# Shaping a minibinder for PaaJ

A phenylalanine in a loop of the target, touched by aromatic side chains from both binder helices, is the most distinctive residue of this site. The target is the phenylacetate-CoA oxygenase subunit PaaJ from Bacteroidota, and the binder is a 63-residue miniprotein.

Target sequence: MDTIKAIYASLEKVMDPEIPVLNVLEMGMITDVQQDEKGIHIKMIPTFSACPAISVIRQSISDTVSKDLHLPVEVSVDAAIQWNSNRLTETAKEKLRGFGIAAPPVHHGEIEADMLLHVTCPHCGSDNTFMRSPFGATLCRAMHFCRQCGMMFEQFKPLT

Starting binder: NMSEPETRRDFLRRAGDLERQLDAALKRAGNAPTPEVKRVLRQIFRLFAEYNRLMHAHAVANQ

The predicted pose of the binder on its target:
């Protein structure tokens, strides 16, 4: 039990390469953590845009956890679970908003167009916003403009 | 069977086409959520969901 807590504490230090204010736990990328006589076994899933970087993320998890725990670490991709935006934690969403990125709403398996068109400005809280582009600096983002405060901001798009 | 980089290039090409379509639709609509805007957005949603599934499958296969 204490070893499992230590593994999770170590994982908190592994940051998402696209959104470095968020760690792999906050991004919902970790699906299983086990320890046995052979060492530590971690299952993870890539986010929508992190698939090209998955080997880097897997290596960062392995290096960080093995250094902190002094145990062999195996990191594998979970074939049973596909990432979706509901996996972001509430802590992750608060960090996104604090970073000036509108967080995705909770979806129920379908993405409504209004989820992309009706976005609250993370800077001033106004709903008087409109979409400037369906794509931002990265594939998982969209660009918006707030008519109330005049700020441009990114939205982390909902995804099923 | 497409490789991971080929899948990504195909996705980016298709996403770029849909971005141009949405931009034109938004300009015609004055940024209002018209049926045309919503239709293009649904195509974008489907493309992203498809890409998410394909990239997860690539990650599983390449581990």
């Amino acid at each position: 039990m204490d070893t499992i807590k230590a593994i999770y504490a170590s994982l908190e230090k592994v940051m998402d390469p696209e959104i470095p204010v968020l760690n792999v736990l906050e991004m919902g990328m970790i699906t299983d953590v086990q320890q046995d006589e052979k060492g530590i076994h971690i299952k993870m899933i890539p986010t929508f845009s992190a698939c090209p970087a998955i080997s880097v993320i897997r290596q960062s998890i392995s290096d960080t956890v093995s250094k902190d725990l002094h145990l062999p670490v195996e990191v594998s991709v979970d074939a049973a679970i596909q990432w979706n935006s509901n996996r972001l934690t509430e802590t992750a969403k608060e960090k996104l908003r604090g970073f000036g990125i509108a967080a995705p709403p909770v979806h129920h398996g379908e993405i409504e167009a209004d989820m992309l068109l009706h976005v609250t400005c993370p800077h001033c809280g106004s709903d008087n916003t409109f979409m400037r582009s369906p794509f931002g600096a990265t594939l998982c983002r969209a660009m918006h403009f707030c008519r109330q405060c005049g700020m441009m901001f990114e939205q982390f798009k909902p995804l099923t | 069977n497409m490789s991971e980089p080929e899948t990504r290039r195909d996705f980016l090409r298709r996403a770029g086409d849909l971005e141009r379509q949405l931009d034109a639709a938004l300009k015609r609509a004055g940024n209002a959520p018209t049926p045309e805007v919503k239709r293009v957005l649904r195509q974008i949603f489907r493309l992203f969901a498809e890409y998410n599934r394909l990239m997860h499958a690539h990650a599983v296969a390449n581990q």

All structures and binding changes described here are computational predictions, not experimental observations. Each mutant is made from the working design, the best binder so far, and compared with it. Mutations are always in the binder.

## 1. L12D

Leu12, in the first helix, rests against target Leu139. What happens when it becomes aspartate?

Prediction: Binding stays about the same, and the mutation is not kept. Asp12 has no steady partner, which suggests that the leucine contact contributes little.

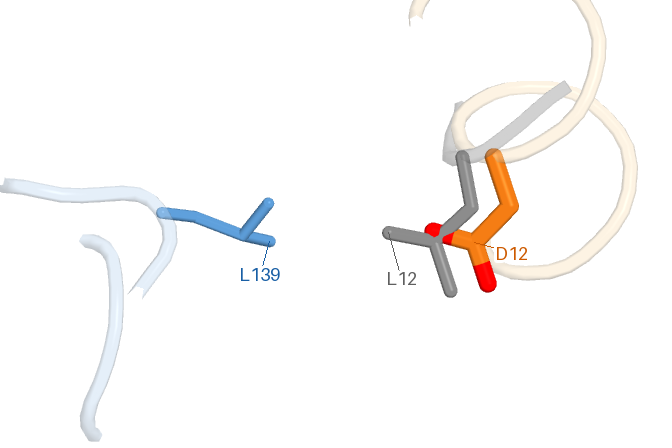
L12D beside target Leu139, with the old side chain gray, the new one orange and the target blue. Throughout, dashed lines are the polar contacts of just the one model drawn; the text counts only contacts that most of the models share.

## 2. N31Y

Asn31, in the loop between the helices, touches target Phe130. How does tyrosine fare there?

Prediction: The mutant is predicted to bind more tightly and becomes the working design. Tyr31 reaches target Arg132 as well as Phe130, while binder Leu26 and Pro33 gain contacts with target Met131 and Leu117, respectively. The broad ring probably covers this strand better than a small amide does.

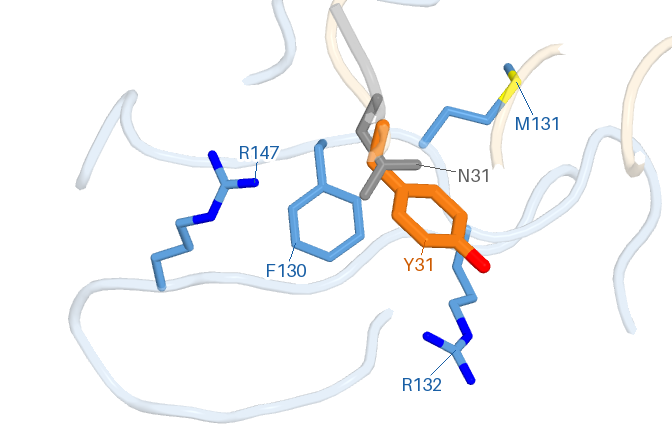
N31Y with target Phe130, Met131, Arg132 and Arg147.

## 3. E19D

Glu19, in the first helix, lies against target Pro134 and Phe135. Does shortening it to aspartate matter?

Prediction: Computed binding hardly changes, so Glu19 stays. Asp19 retains only the Phe135 contact, while binder Leu22 picks up target Met131, perhaps in compensation.

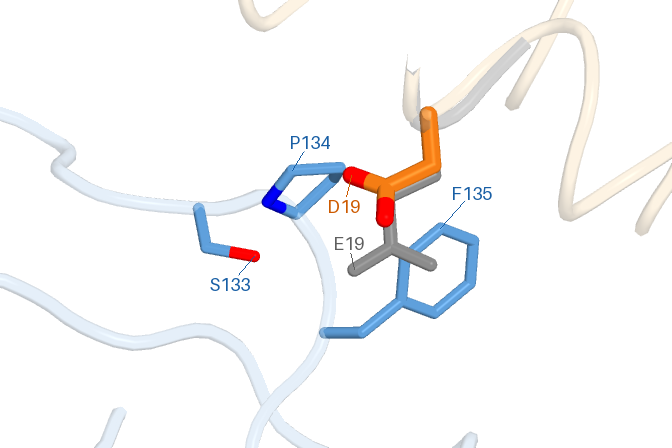
E19D with target Ser133, Pro134 and Phe135.

## 4. A15Y and A59K

Ala15, in the first helix, grazes target Phe135, and Ala59, in the second, meets target Val77. What do tyrosine and lysine do in their places?

Prediction: The pair is predicted to weaken binding greatly and is dropped. The binder shifts, with Tyr15 hydrogen bonding to target Lys157 and the Leu139 backbone, and Lys59 touching target Ala79. Binder Phe11 loses target Leu139, and binder Phe48 loses target Phe135. Added bulk may displace the helices, though neither mutation can be blamed alone.

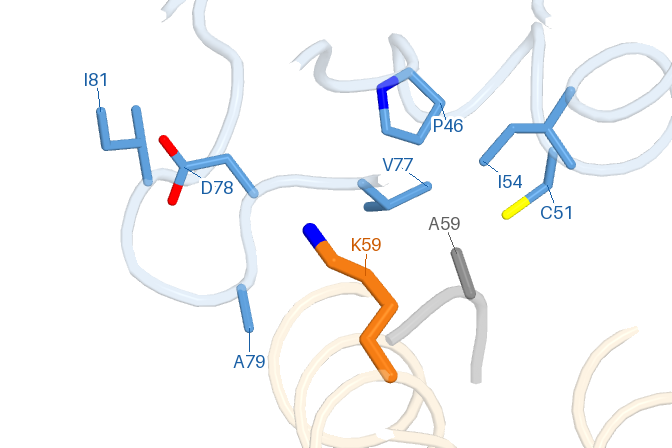
A59K with target Pro46, Cys51, Val77 and Ala79.

## 5. G30E and R53N

Gly30, in the loop, brushes target Arg147, while Arg53, in the second helix, leans on target Gln82. What if they become glutamate and asparagine?

Prediction: These mutations are predicted to destabilize the complex severely and are discarded. The binder cannot be placed reliably, so contacts offer no explanation. Losing glycine's flexibility in the loop is one possibility.

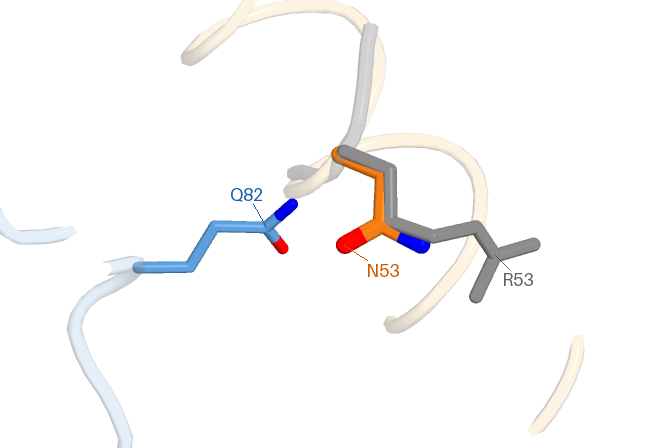
R53N beside target Gln82.

## 6. N52D

Asn52, in the second helix, touches target Phe48 and Gln82 and hydrogen bonds to the backbone of target Trp83 and Thr160. How does aspartate compare?

Prediction: It is predicted to bind more weakly, so Asn52 stays. Asp52 gives up those backbone bonds for one to target Gln82. Aspartate's side chain adds a charge and cannot donate a hydrogen bond, which probably suits this spot poorly.

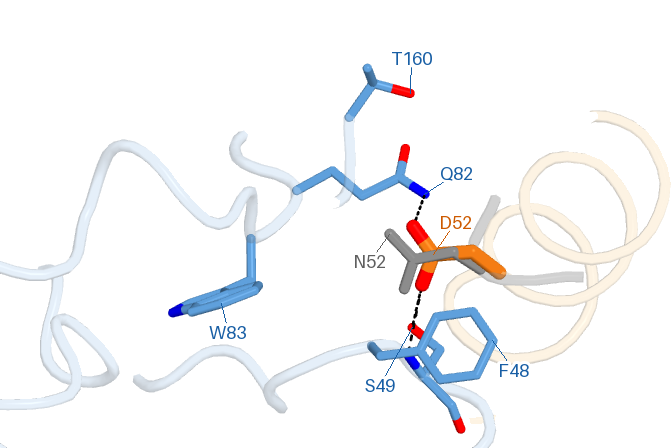
N52D with target Phe48, Gln82, Trp83 and Thr160.

## 7. Q63N

Gln63, the binder's last residue, touches target Val77 and hydrogen bonds to its backbone. What does the shorter asparagine do?

Prediction: Modelled affinity is essentially unchanged, and the mutation is left out. Asn63 preserves the backbone bond and also meets target Ser76, so either amide seems to serve.

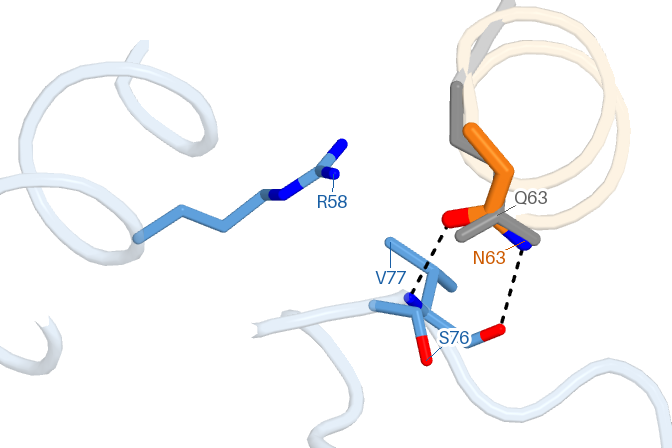
Q63N with target Arg58, Ser76 and Val77.

## 8. H56L

His56, in the second helix, contacts target Ala79 and Gln82 and hydrogen bonds to the backbone of Asp78 and Ile81. What follows from putting leucine here?

Prediction: Leucine is predicted to weaken binding and is not adopted. Only the Gln82 contact survives. The likely cost is that a hydrocarbon side chain cannot bond to this target loop's backbone.

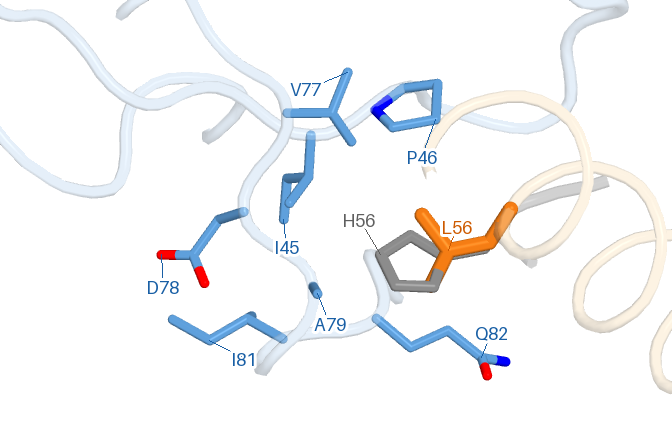
H56L with target Asp78, Ala79, Ile81 and Gln82.

## 9. N52Y

Asn52 bonds to the target backbone at Trp83 and Thr160. What is the effect of a much larger tyrosine?

Prediction: The complex is predicted to be about as stable, and Asn52 remains. Tyr52 bonds to the backbone of target Pro46 and Trp83 and covers more surface, but binder Phe48 loses target Phe135 and Lys157. Gains and losses may cancel.

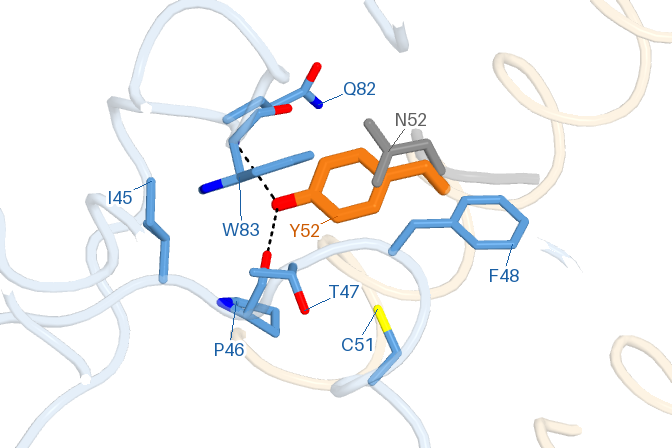
N52Y with target Pro46, Phe48, Cys51 and Trp83.

## 10. Q63S

Gln63 reaches the backbone of target Val77. Does a change to serine make a difference?

Prediction: No real change in binding is expected, and Gln63 stays. Ser63 still touches Val77 but lacks the hydrogen bond, suggesting that this terminal bond is dispensable.

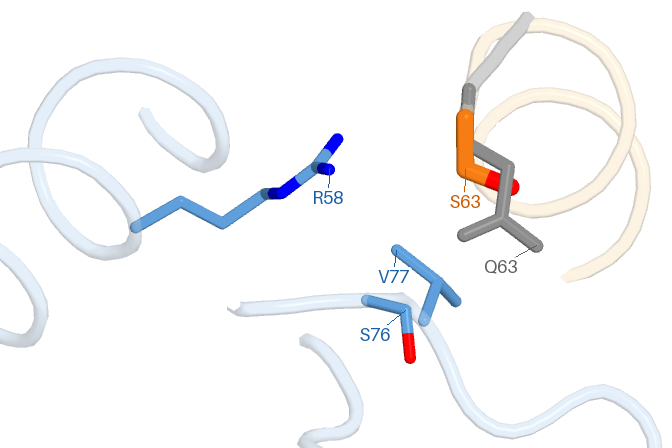
Q63S with target Arg58, Ser76 and Val77.

## 11. E19A and L22A

On the first helix, Glu19 meets target Pro134 and Phe135, and Leu22 meets Pro134. What if both become alanine?

Prediction: Together they are predicted to strengthen binding, and both enter the working design. Ala19 still touches Phe135 and Ala22 still touches Pro134. Binder Ile44 gains target Phe135, although binder Val37 loses target Leu117. Smaller side chains may let the target loop settle closer, but their separate effects are unknown.

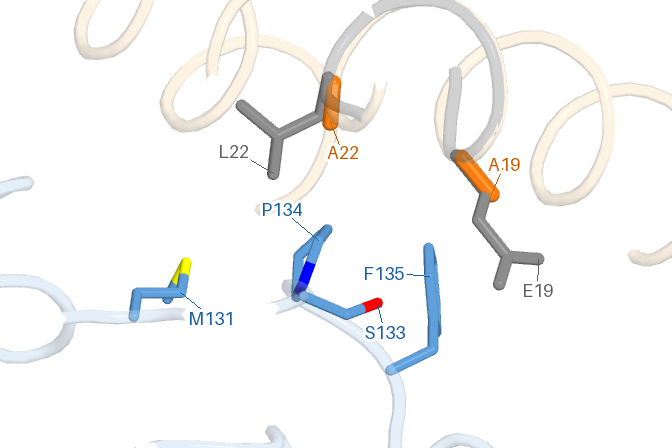
E19A and L22A with target Met131, Ser133, Pro134 and Phe135.

## 12. A15Y and H56D

Ala15 lightly contacts target Phe135, and His56 bonds to the target backbone at Asp78 and Ile81. How do tyrosine and aspartate fare instead?

Prediction: The mutant is predicted to bind far more weakly and is set aside. No dependable bound structure emerges. Crowding at position 15 and loss of the histidine's bonds would each fit earlier mutants, but cannot be separated here.

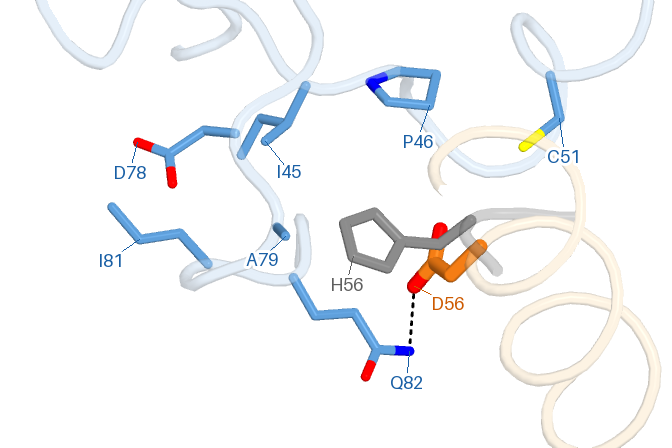
H56D with target Asp78, Ala79, Ile81 and Gln82.

## 13. F45I

Phe45, in the second helix, spans target Ile111, Glu112, Ala113 and Leu116. What does isoleucine do there?

Prediction: This mutation is predicted to stabilize the complex and is carried forward. Ile45 keeps just Ile111 and Leu116, and binder Ala59 gains target Pro46. A compact hydrophobic side chain may fit this aliphatic patch better than a ring.

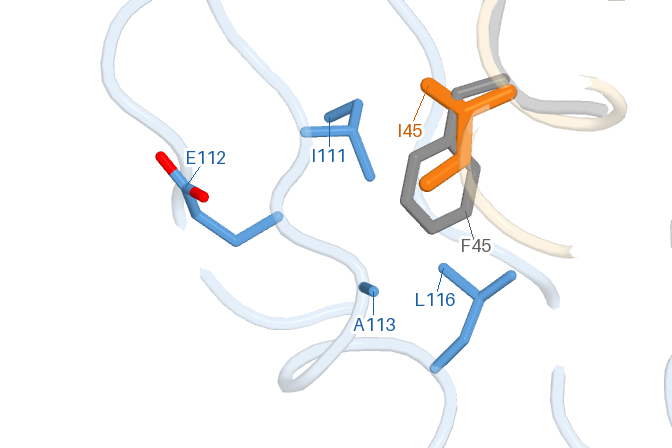
F45I with target Ile111, Glu112, Ala113 and Leu116.

## 14. A59I

Ala59 now sits against target Pro46 and Val77. What happens when it grows to isoleucine?

Prediction: Computed affinity stays level, so alanine is retained. Ile59 touches target Cys51 and Val77, while binder Phe48 loses target Leu159 and binder His56 loses target Ile81. There appears to be room for the bulk, without net benefit.

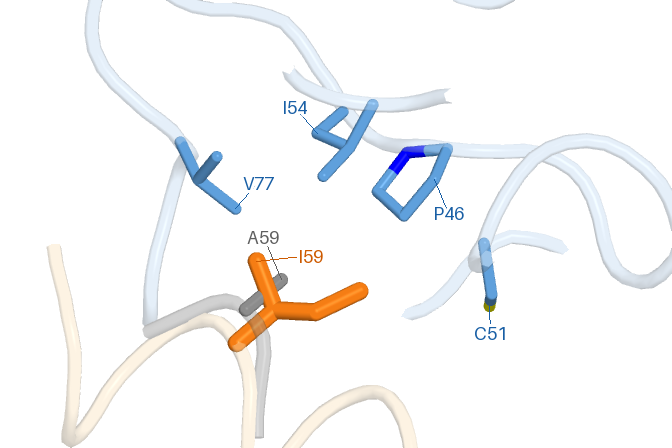
A59I with target Pro46, Cys51, Ile54 and Val77.

## 15. F48L and Y51F

Binder Phe48, midway along the second helix, contacts target Phe48, Phe135, Leu139, Lys157 and Leu159. Binder Tyr51 also meets target Phe48. What if they become leucine and phenylalanine?

Prediction: Binding is predicted to be much the same, and neither mutation is kept. Leu48 retains only target Phe48 and Lys157, and Phe51 stays on target Phe48. Hydrophobic cover of that ring may matter more than which side chains supply it.

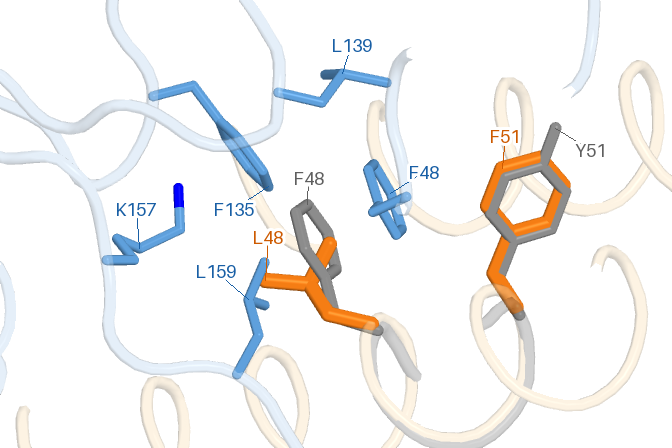
F48L and Y51F with target Phe48, Phe135, Leu139, Lys157 and Leu159.

## 16. A19R and R53K

Ala19 touches target Phe135, and Arg53 lies along target Gln82. How do arginine and lysine compare in those places?

Prediction: The modelled complex is similarly stable, and the working design stands. Arg19 keeps Phe135, Lys53 only skims Gln82, and binder Asp23 gains a hydrogen bond to target Ser133. Position 19 apparently need not be small.

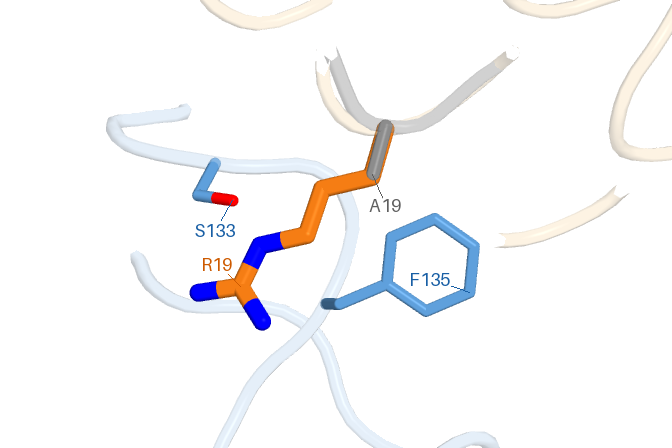
A19R with target Ser133 and Phe135.

## 17. L41R and A59L

Leu41, in the second helix, nestles among target Leu116, Leu117 and Met131, while Ala59 meets target Pro46 and Val77. What do arginine and leucine do there?

Prediction: A large loss of affinity is predicted, and the pair is dropped. The binder's placement becomes uncertain. Since position 59 tolerates isoleucine, a charge in the hydrophobic patch around position 41 is the likelier cause, though it is not tested alone.

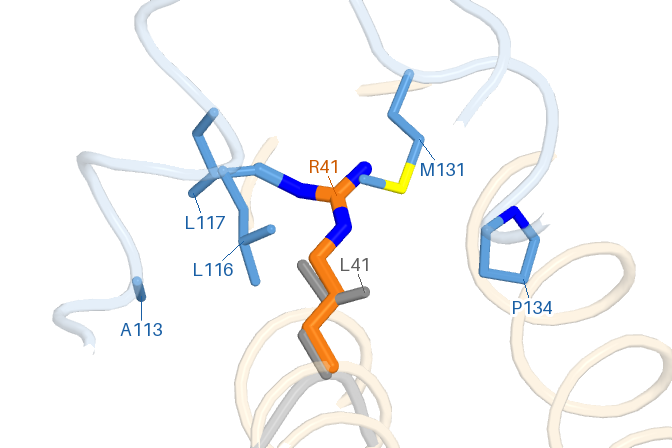
L41R with target Leu116, Leu117 and Met131.

## 18. I45R

Ile45 rests on target Ile111 and Leu116. What is the effect of arginine?

Prediction: Arginine is predicted to weaken binding, so Ile45 stays. Arg45 bonds to the Ile111 backbone but leaves Leu116, and the salt bridge from binder Lys38 to target Asp114 disappears. The new bond probably cannot repay these losses.

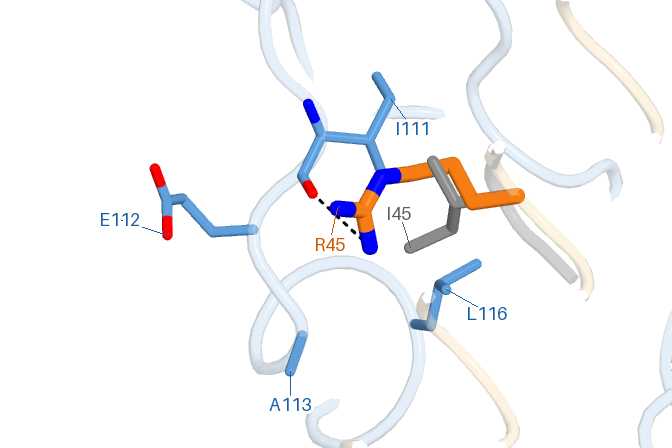
I45R with target Ile111, Glu112, Ala113 and Leu116.

## 19. L41W

Leu41 contacts target Leu116, Leu117 and Met131. How does tryptophan fare in its place?

Prediction: It is predicted to destabilize the complex greatly and is not kept. Trp41 holds those contacts and adds target Pro134, but binder Ile44 loses target Pro134 and Phe135. The large ring may wedge that loop away from the helix.

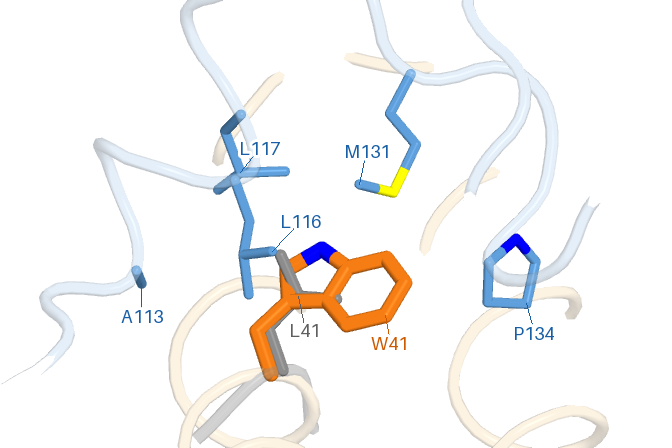
L41W with target Leu116, Leu117, Met131 and Pro134.

## The resulting design

The best design overall carries E19A, L22A, N31Y and F45I. It is predicted to bind far more tightly than the starting binder, with a confidently modelled interface.

Final binder: NMSEPETRRDFLRRAGDLARQADAALKRAGYAPTPEVKRVLRQIIRLFAEYNRLMHAHAVANQ

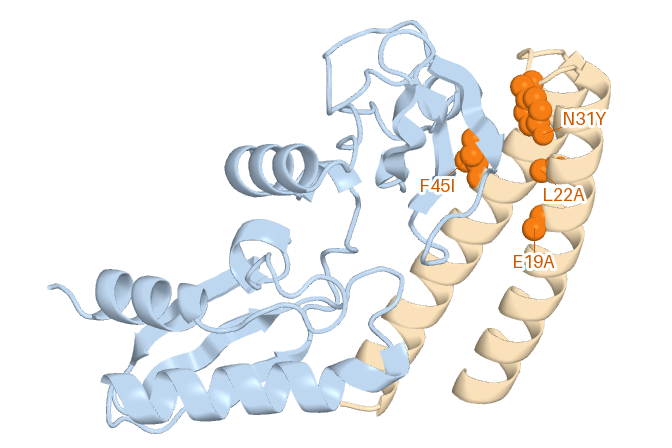
The whole final complex, with the target pale blue, the binder pale orange and side chains that differ from the start as orange spheres.

## What does this target want from a binder?

The predictions favor medium-sized aliphatic side chains at binder positions 41 and 45, facing target Ile111, Leu116, Leu117 and Met131. Farther along that helix, they favor side chains that can hydrogen bond to the target backbone: histidine at 56, and asparagine or tyrosine at 52. Tyrosine at 31 suits the strand bearing target Phe130 and Arg132, and alanines at 19 and 22, taken as a pair, suit the loop at target Pro134 and Phe135.

Binder positions 48 and 51 cover target Phe48 and accept a conservative hydrophobic swap, while 12, 59 and 63 tolerate the single mutations tried. The predictions argue against tryptophan at 41, arginine at 45, aspartate at 52 and leucine at 56. They also strongly disfavor A15Y with either A59K or H56D, G30E with R53N, and L41R with A59L, although each mutation's share in those pairs is unresolved.